The target is a deazaflavin-dependent nitroreductase from Actinomycetes.

Target sequence: MTTEQRNALNQQVIDQFREQGGTGPIGEMMHADRMVLLTHTGARTGTRRTTPMGFWRLDGDRVCVVASNMGAVHAPDWYHNVVAHPEVTVELGAERYAATAVPVTGAERDRLWAELLTAAPFFADHEKQAGRTIPLVELRRRP

Starting minibinder: QELSREELIREIKQKFKKLYKGVDSETLRAFLEEVEERLKKMSTSQLRSLYEALRHGYIVDINFSN

Predicted structure:
């Protein structure tokens, strides 16, 4: 599948998210309430892209996203992009705000991962499948 | 009752097909072929985990890495 085809798939979800104001069902299997749109900068190209993804509120109100790539060996492209260019834009609900993408590491990552698994147990299988520590990334709102 | 491996693959593909029904037919066909190839390499346990994630709306990242 080409990059253009992957972008077209994402764009359909993005359009529906925005049309619904970041709330309500998207098809049978997704809810905009559980999603963010992450706008990130290509690590090599500098081109901005918007990727829809699930988010979780951990440790109270820390907005986090998971770079599991569905348990694949390699992390998703957006993860590499936010490591290279941590300045991102987040759309969550009807809100759009600037954020810094901050990978959570070490013991703190493991603590938050344990909390994540209570809400989304399937991530345990993804980590086993991937044979790597799955990155957990906090989206810290910038003042 | 647990879904069989074949039923899991079918149900997962159907959920993706419904999600992207507004995308052009060539793109949808290419996507569903990649999905199927990926699902065929997963264990039944992995397929169940994915199916449950999709049922509860937790997965919106569609970057199946190439």

All structures here are computed rather than measured, as is every verdict on whether an edit helps, hurts or preserves binding.

## Step 1: S45R + A53E

In the binder's third helix, S45 has no steady contact and A53 packs against the target's F122. The S45R + A53E variant is predicted to engage the target more strongly than the starting design, and becomes the baseline.

R45 forms a salt bridge with target D125, despite the like charge of K128 nearby. E53 keeps the F122 contact and hydrogen-bonds to target H126. Both longer side chains reach polar partners, so either could explain the gain.

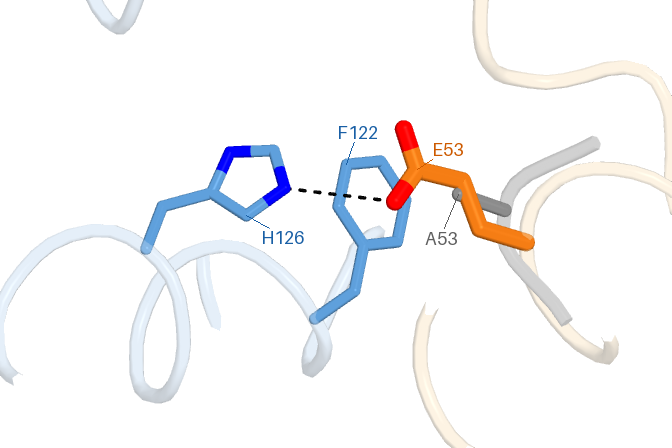
A53E beside target F122 and H126, with the old side chain gray, the new one orange and target residues blue. Throughout, dashed lines are the polar contacts of just the one model drawn; the discussion ignores those that don't recur across predictions.

## Step 2: F16Y + Y20R

In the first helix, F16 rests on target M29 and Y20 on target L9. The predicted consequence of F16Y + Y20R is weaker binding, so the baseline stays.

Y16 only grazes target M70, while R20 still packs on L9 and hydrogen-bonds to its backbone. Added polarity may suit these greasy partners poorly.

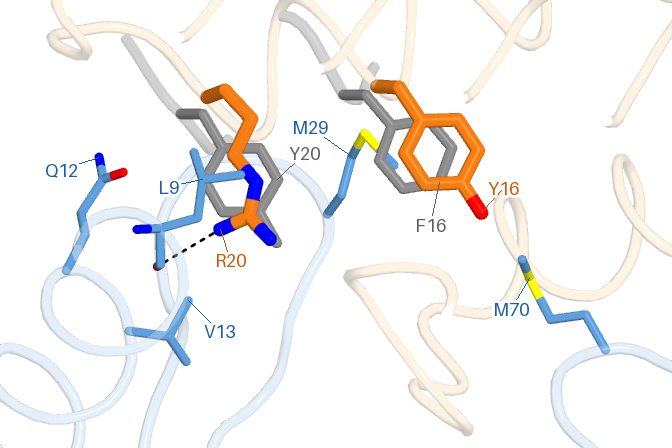
F16Y and Y20R with target L9, Q12, V13, M29 and M70.

## Step 3: V23E + L50Y + E53D

Loop residue V23 touches target L9 and Q12, bonding to the latter through backbone. In the third helix, L50 meets target M70, and E53 meets F122 and H126. Binding-wise, the modelled V23E + L50Y + E53D variant is impaired, and it is dropped.

E23 and Y50 keep their partners, but the shorter D53 loses the H126 hydrogen bond. That is a plausible cause, though not an isolated one.

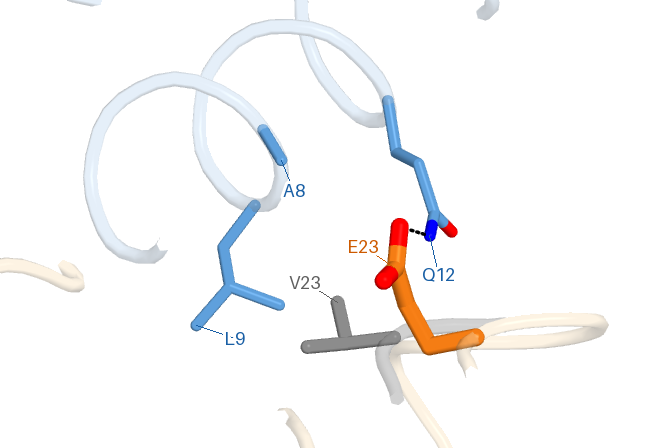
V23E with target A8, L9 and Q12.

## Step 4: K18H

K18, in the first helix, packs against target E28 and forms a salt bridge with it. The K18H variant is predicted to bind about as well as the baseline, which stays.

H18 keeps the packing without the salt bridge. The charge may be dispensable, or new contacts from the binder's Y20 and D61 may compensate.

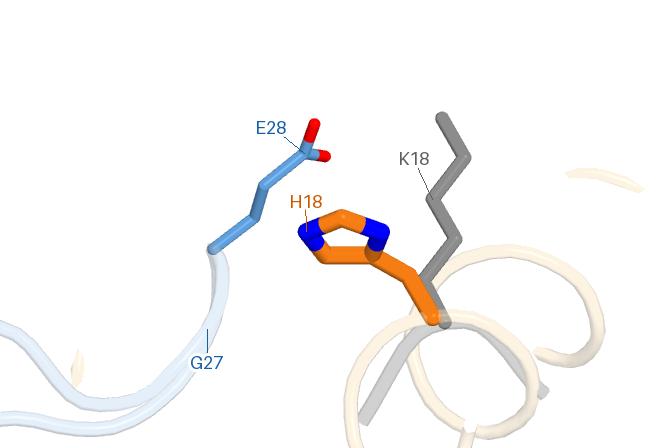
K18H with target G27 and E28.

## Step 5: A30T

A30, in the second helix, lies against target M1. The likely effect of A30T is that binding gets stronger, and it joins the baseline.

T30 touches the same methionine, and the binder's N63 gains a hydrogen bond to target N10. A slightly larger side chain may fit more snugly, but the contacts offer no clear explanation.

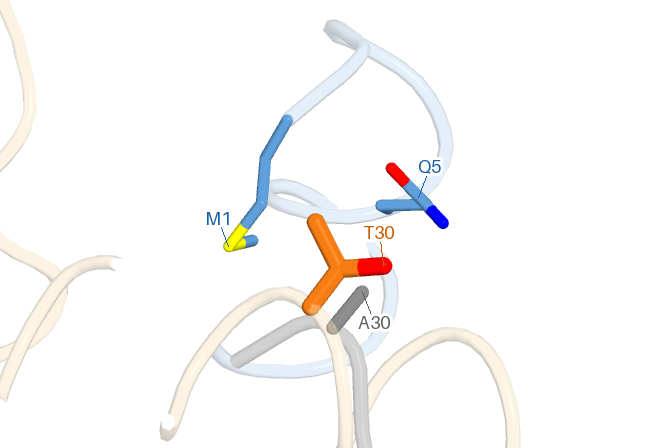
A30T with target M1 and Q5.

## Step 6: K18G

This edit removes the side chain that pairs with target E28. The K18G variant is predicted to engage the target far less strongly than the baseline, and is discarded.

G18 hardly reaches E28, and the binder's V23 loses its hold on target Q12. Since histidine was tolerated, lost packing or glycine's tendency to loosen helices is a likelier cause than lost charge.

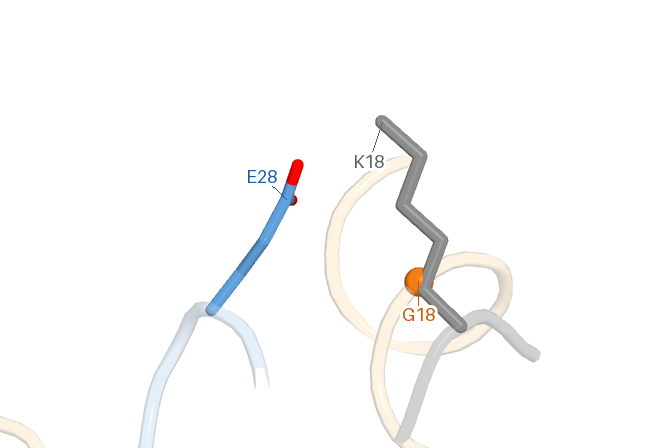
K18G with target E28.

## Step 7: K18S + E34L + D61N

Besides K18's pairing with target E28, this step alters second-helix E34, which hydrogen-bonds to the backbone of target M1, and loop residue D61, which bonds to target W78. The computed consequence of K18S + E34L + D61N is weakened binding, leaving the baseline in place.

S18 touches target G27 and E28, bonding to the E28 backbone. L34 packs on M1 but cannot hydrogen-bond through its side chain, and N61 loses W78 and merely brushes its neighbours. Either lost bond could matter, as could the shorter residue at 18.

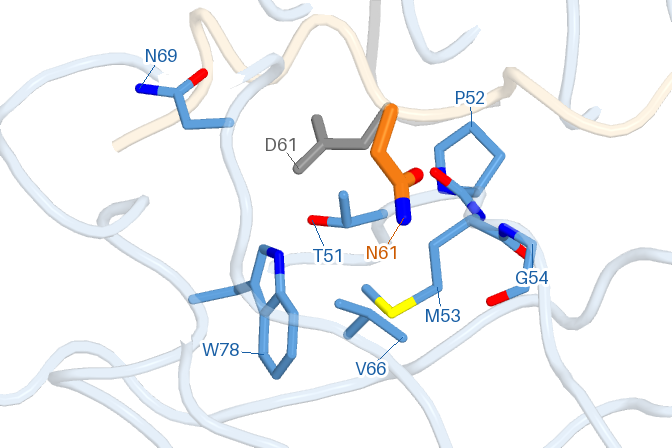
D61N amid target P52, M53, V66, N69 and W78.

## Step 8: L54I + H56Q + N63D

In the third helix, L54 packs on target M29 and H56 makes a backbone hydrogen bond with target R34. Loop residue N63 bonds to target N10. In predicted binding, the L54I + H56Q + N63D variant is improved, and all three edits carry forward.

I54 and Q56 keep the old contacts, while D63 switches to packing on target P76 and a backbone hydrogen bond with target N69. The repositioned tail may be responsible, though no variant tests it alone.

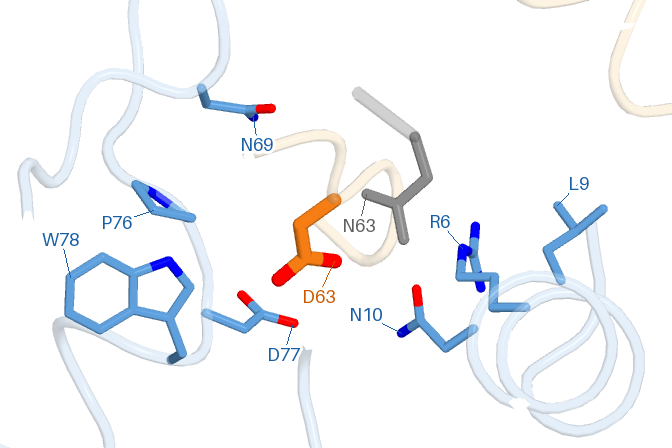
N63D with target N10, N69, P76 and surrounding residues.

## Step 9: Q46N + S49A + L50I

Along the third helix, Q46 touches target Q129, S49 hydrogen-bonds to target D125, and L50 now only skims target M70. The Q46N + S49A + L50I variant is a stronger predicted binder than the baseline and replaces it.

N46 hydrogen-bonds to target H126 and to the backbones of M70 and H126. A49 packs on F122 and D125, and I50 on M70 and H126. The binder's M42 and S43 also gain contacts, suggesting that these compact side chains together let the helix sit closer.

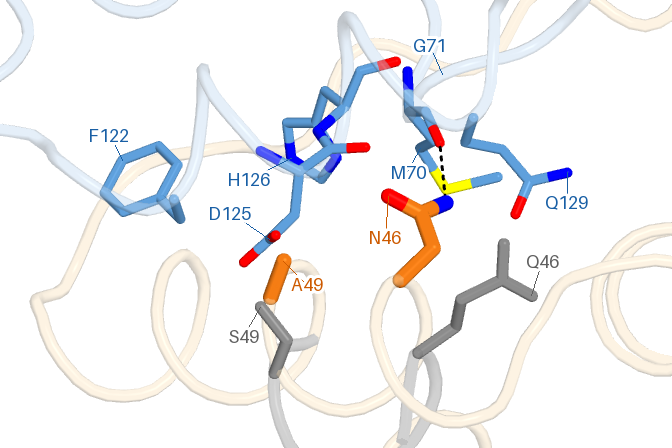
Q46N and S49A with target M70, F122, D125, H126 and Q129.

## Step 10: R38M + R45K + E53D

Second-helix R38 lightly touches target N69, M70 and A72. R45 pairs with target D125, and E53 with H126. The likely effect of R38M + R45K + E53D is that binding gets much weaker, so none is kept.

M38 packs on M70, but K45 has no steady contact, and D53 loses H126 and scarcely meets F122. Both polar links from step 1 are gone, which suggests that matching the charge is not enough without the right reach.

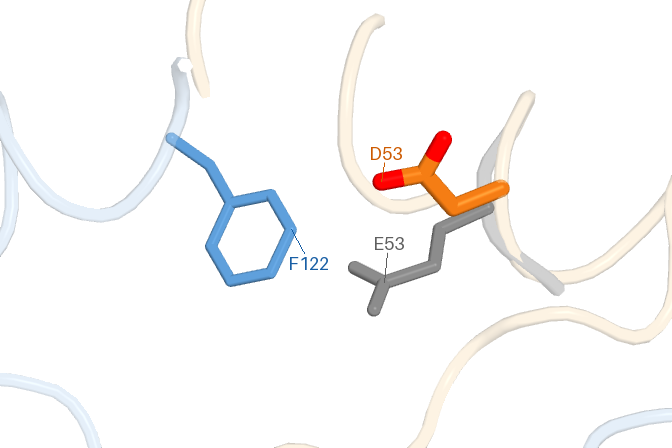
E53D near target F122, with the old binder laid onto the new pose.

## Step 11: Y20W + T30H + I50L

The binder's Y20 packs on target L9, T30 on M1, and I50 on M70 and H126. The Y20W + T30H + I50L variant is predicted to engage the target far less strongly than the baseline, and is set aside.

W20 reaches target L9 and V13, and H30 stays on M1, but L50 has no steady contact. The pose shifts, and the binder's K18 loses its salt bridge. The larger rings may displace the binder, or leucine may fit poorly at 50.

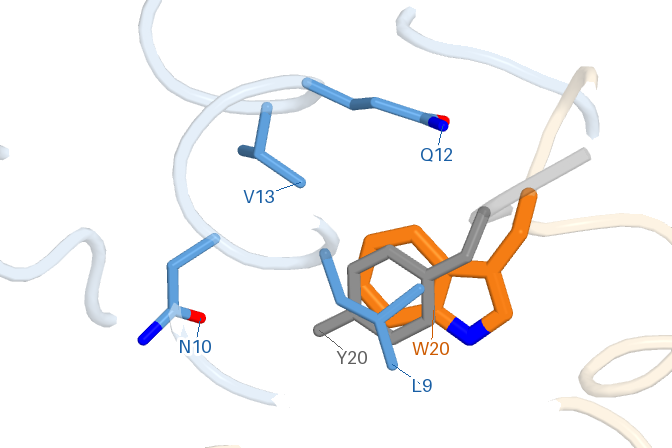
Y20W with target L9, N10, Q12 and V13.

## Step 12: I62V + D63F + S65N

In the binder's tail, I62 packs on target M70, D63 contacts N69, P76 and D77, and S65 hydrogen-bonds to D77. The expected consequence of I62V + D63F + S65N is weaker binding, and the baseline holds.

V62 and F63 both touch M70, and N65 touches P76, but the hydrogen bonds from positions 63 and 65 disappear. Packing apparently cannot replace them, even with D63's like-charge proximity to D77 removed.

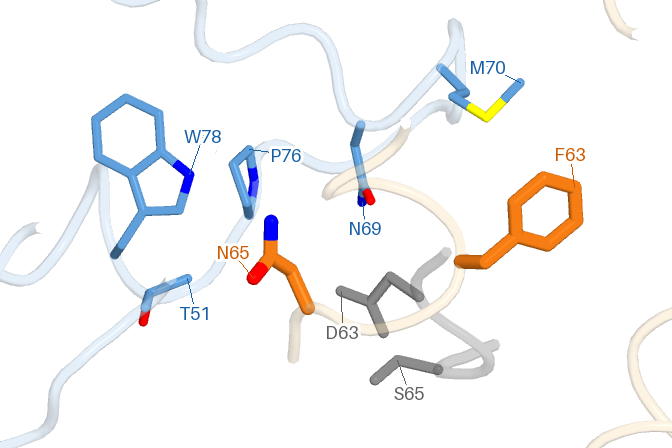
D63F and S65N near target N69, M70, P76 and W78, with the old binder laid onto the new pose.

## Step 13: V23A + V60P

Both residues sit in loops, V23 against target L9 and Q12, and V60 against target M70. Binding-wise, the modelled V23A + V60P variant is improved, making it the new baseline.

A23 makes only slight contact, while P60 packs on both target M30 and M70. The binder's K15, F16 and R55 also gain contacts. Proline may stiffen the loop in a useful shape, though the edits are not tested separately.

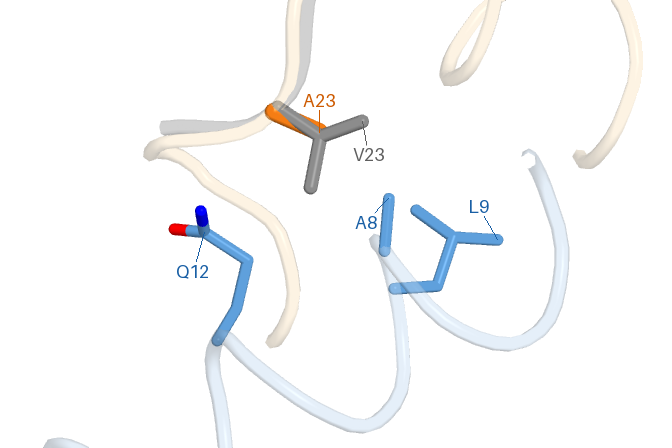
V23A with target A8, L9 and Q12.

## Step 14: E53M

The binder's E53 packs on target F122 and hydrogen-bonds to H126. The E53M variant is a weaker predicted binder than the baseline, so glutamate stays.

Methionine keeps the packing but loses the bond, and the binder's N46 loses its link to the H126 backbone. Together with the alanine and aspartate variants, this suggests the position needs both length and a polar tip.

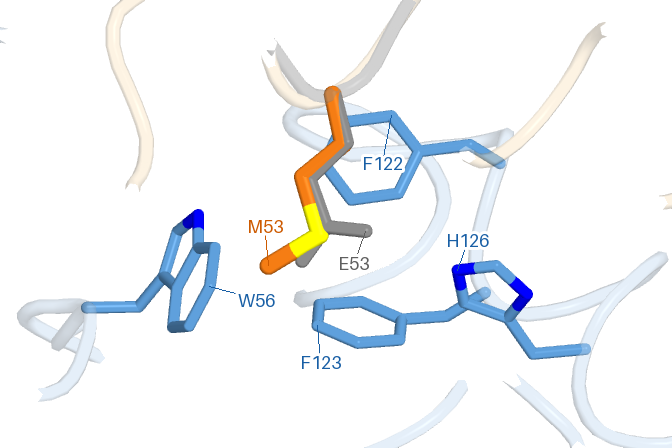
E53M with target W56, F122, F123 and H126.

## Step 15: K41I + Y58V

Second-helix K41 just brushes target Q129. Loop residue Y58 packs on target R34 and W56 and hydrogen-bonds to W56. The likely effect of K41I + Y58V is that binding gets neither stronger nor weaker, and the baseline is retained.

I41 remains marginal, and V58 keeps only the W56 packing. The tyrosine's other contacts seem to add little.

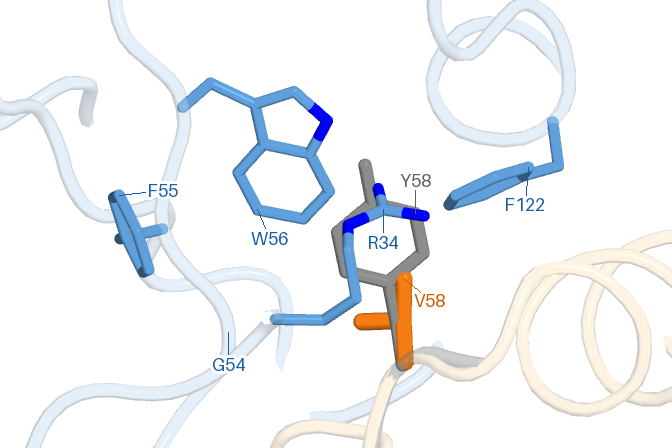
Y58V with target R34, W56, F122 and nearby residues.

## Step 16: F31L + N66Y

Second-helix F31 packs on target M1 and L9, and terminal N66 hydrogen-bonds to the backbone of target A75. The F31L + N66Y variant is predicted to engage the target about as strongly as the baseline, and is not adopted.

L31 keeps both partners, so an aromatic ring seems unnecessary there. Y66 trades its hydrogen bond for packing on target H74.

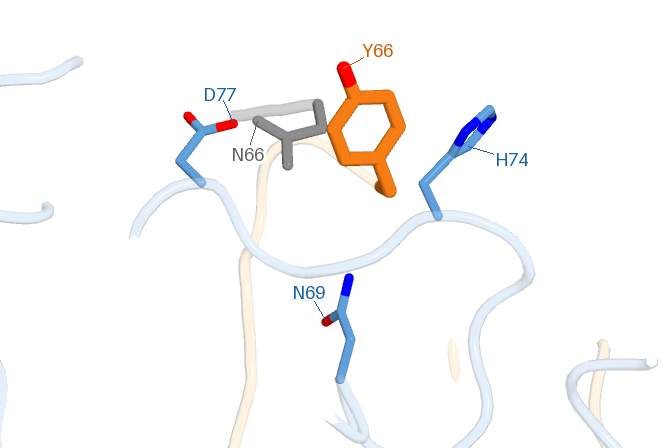
N66Y near target N69, H74 and D77, with the old binder laid onto the new pose.

## What this target wants

The best design comes from step 13 and is predicted to bind far better than the start, with a confidently modelled interface. It carries V23A + A30T + S45R + Q46N + S49A + L50I + A53E + L54I + H56Q + V60P + N63D.

Final sequence: QELSREELIREIKQKFKKLYKGADSETLRTFLEEVEERLKKMSTRNLRAIYEEIRQGYIPDIDFSN

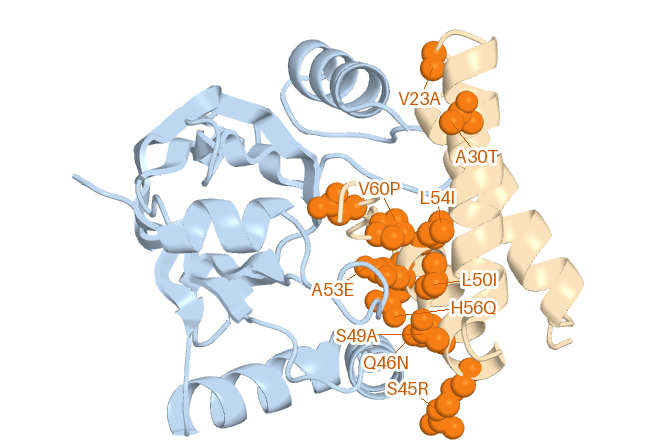
The final complex, with the target pale blue, the binder pale orange and side chains changed from the start as orange spheres.

Against the target helix running from F122 to Q129, the predictions favor long polar side chains at binder positions 45 and 53: arginine for D125 and glutamate for H126. Between them, they favor compact N46, A49 and I50 as a group.

The target's exposed methionines and L9 are best met with greasy surfaces, supplied by the binder's F16, L19, Y20, F31, I54, I59 and P60, with a modest threonine at 30. Position 18 appears to need a side chain that packs on target E28, though not necessarily a charged one. In the tail, the predictions favor D61, D63 and S65, which hydrogen-bond around target N69, D77 and W78.

Positions 31, 41, 58 and 66 look tolerant. The models argue against glycine at 18 and methionine at 53. Less certainly, because the edits came in groups, they also discourage shortening 45 or 53, enlarging 20 and 30, and trading the tail's hydrogen bonds for packing.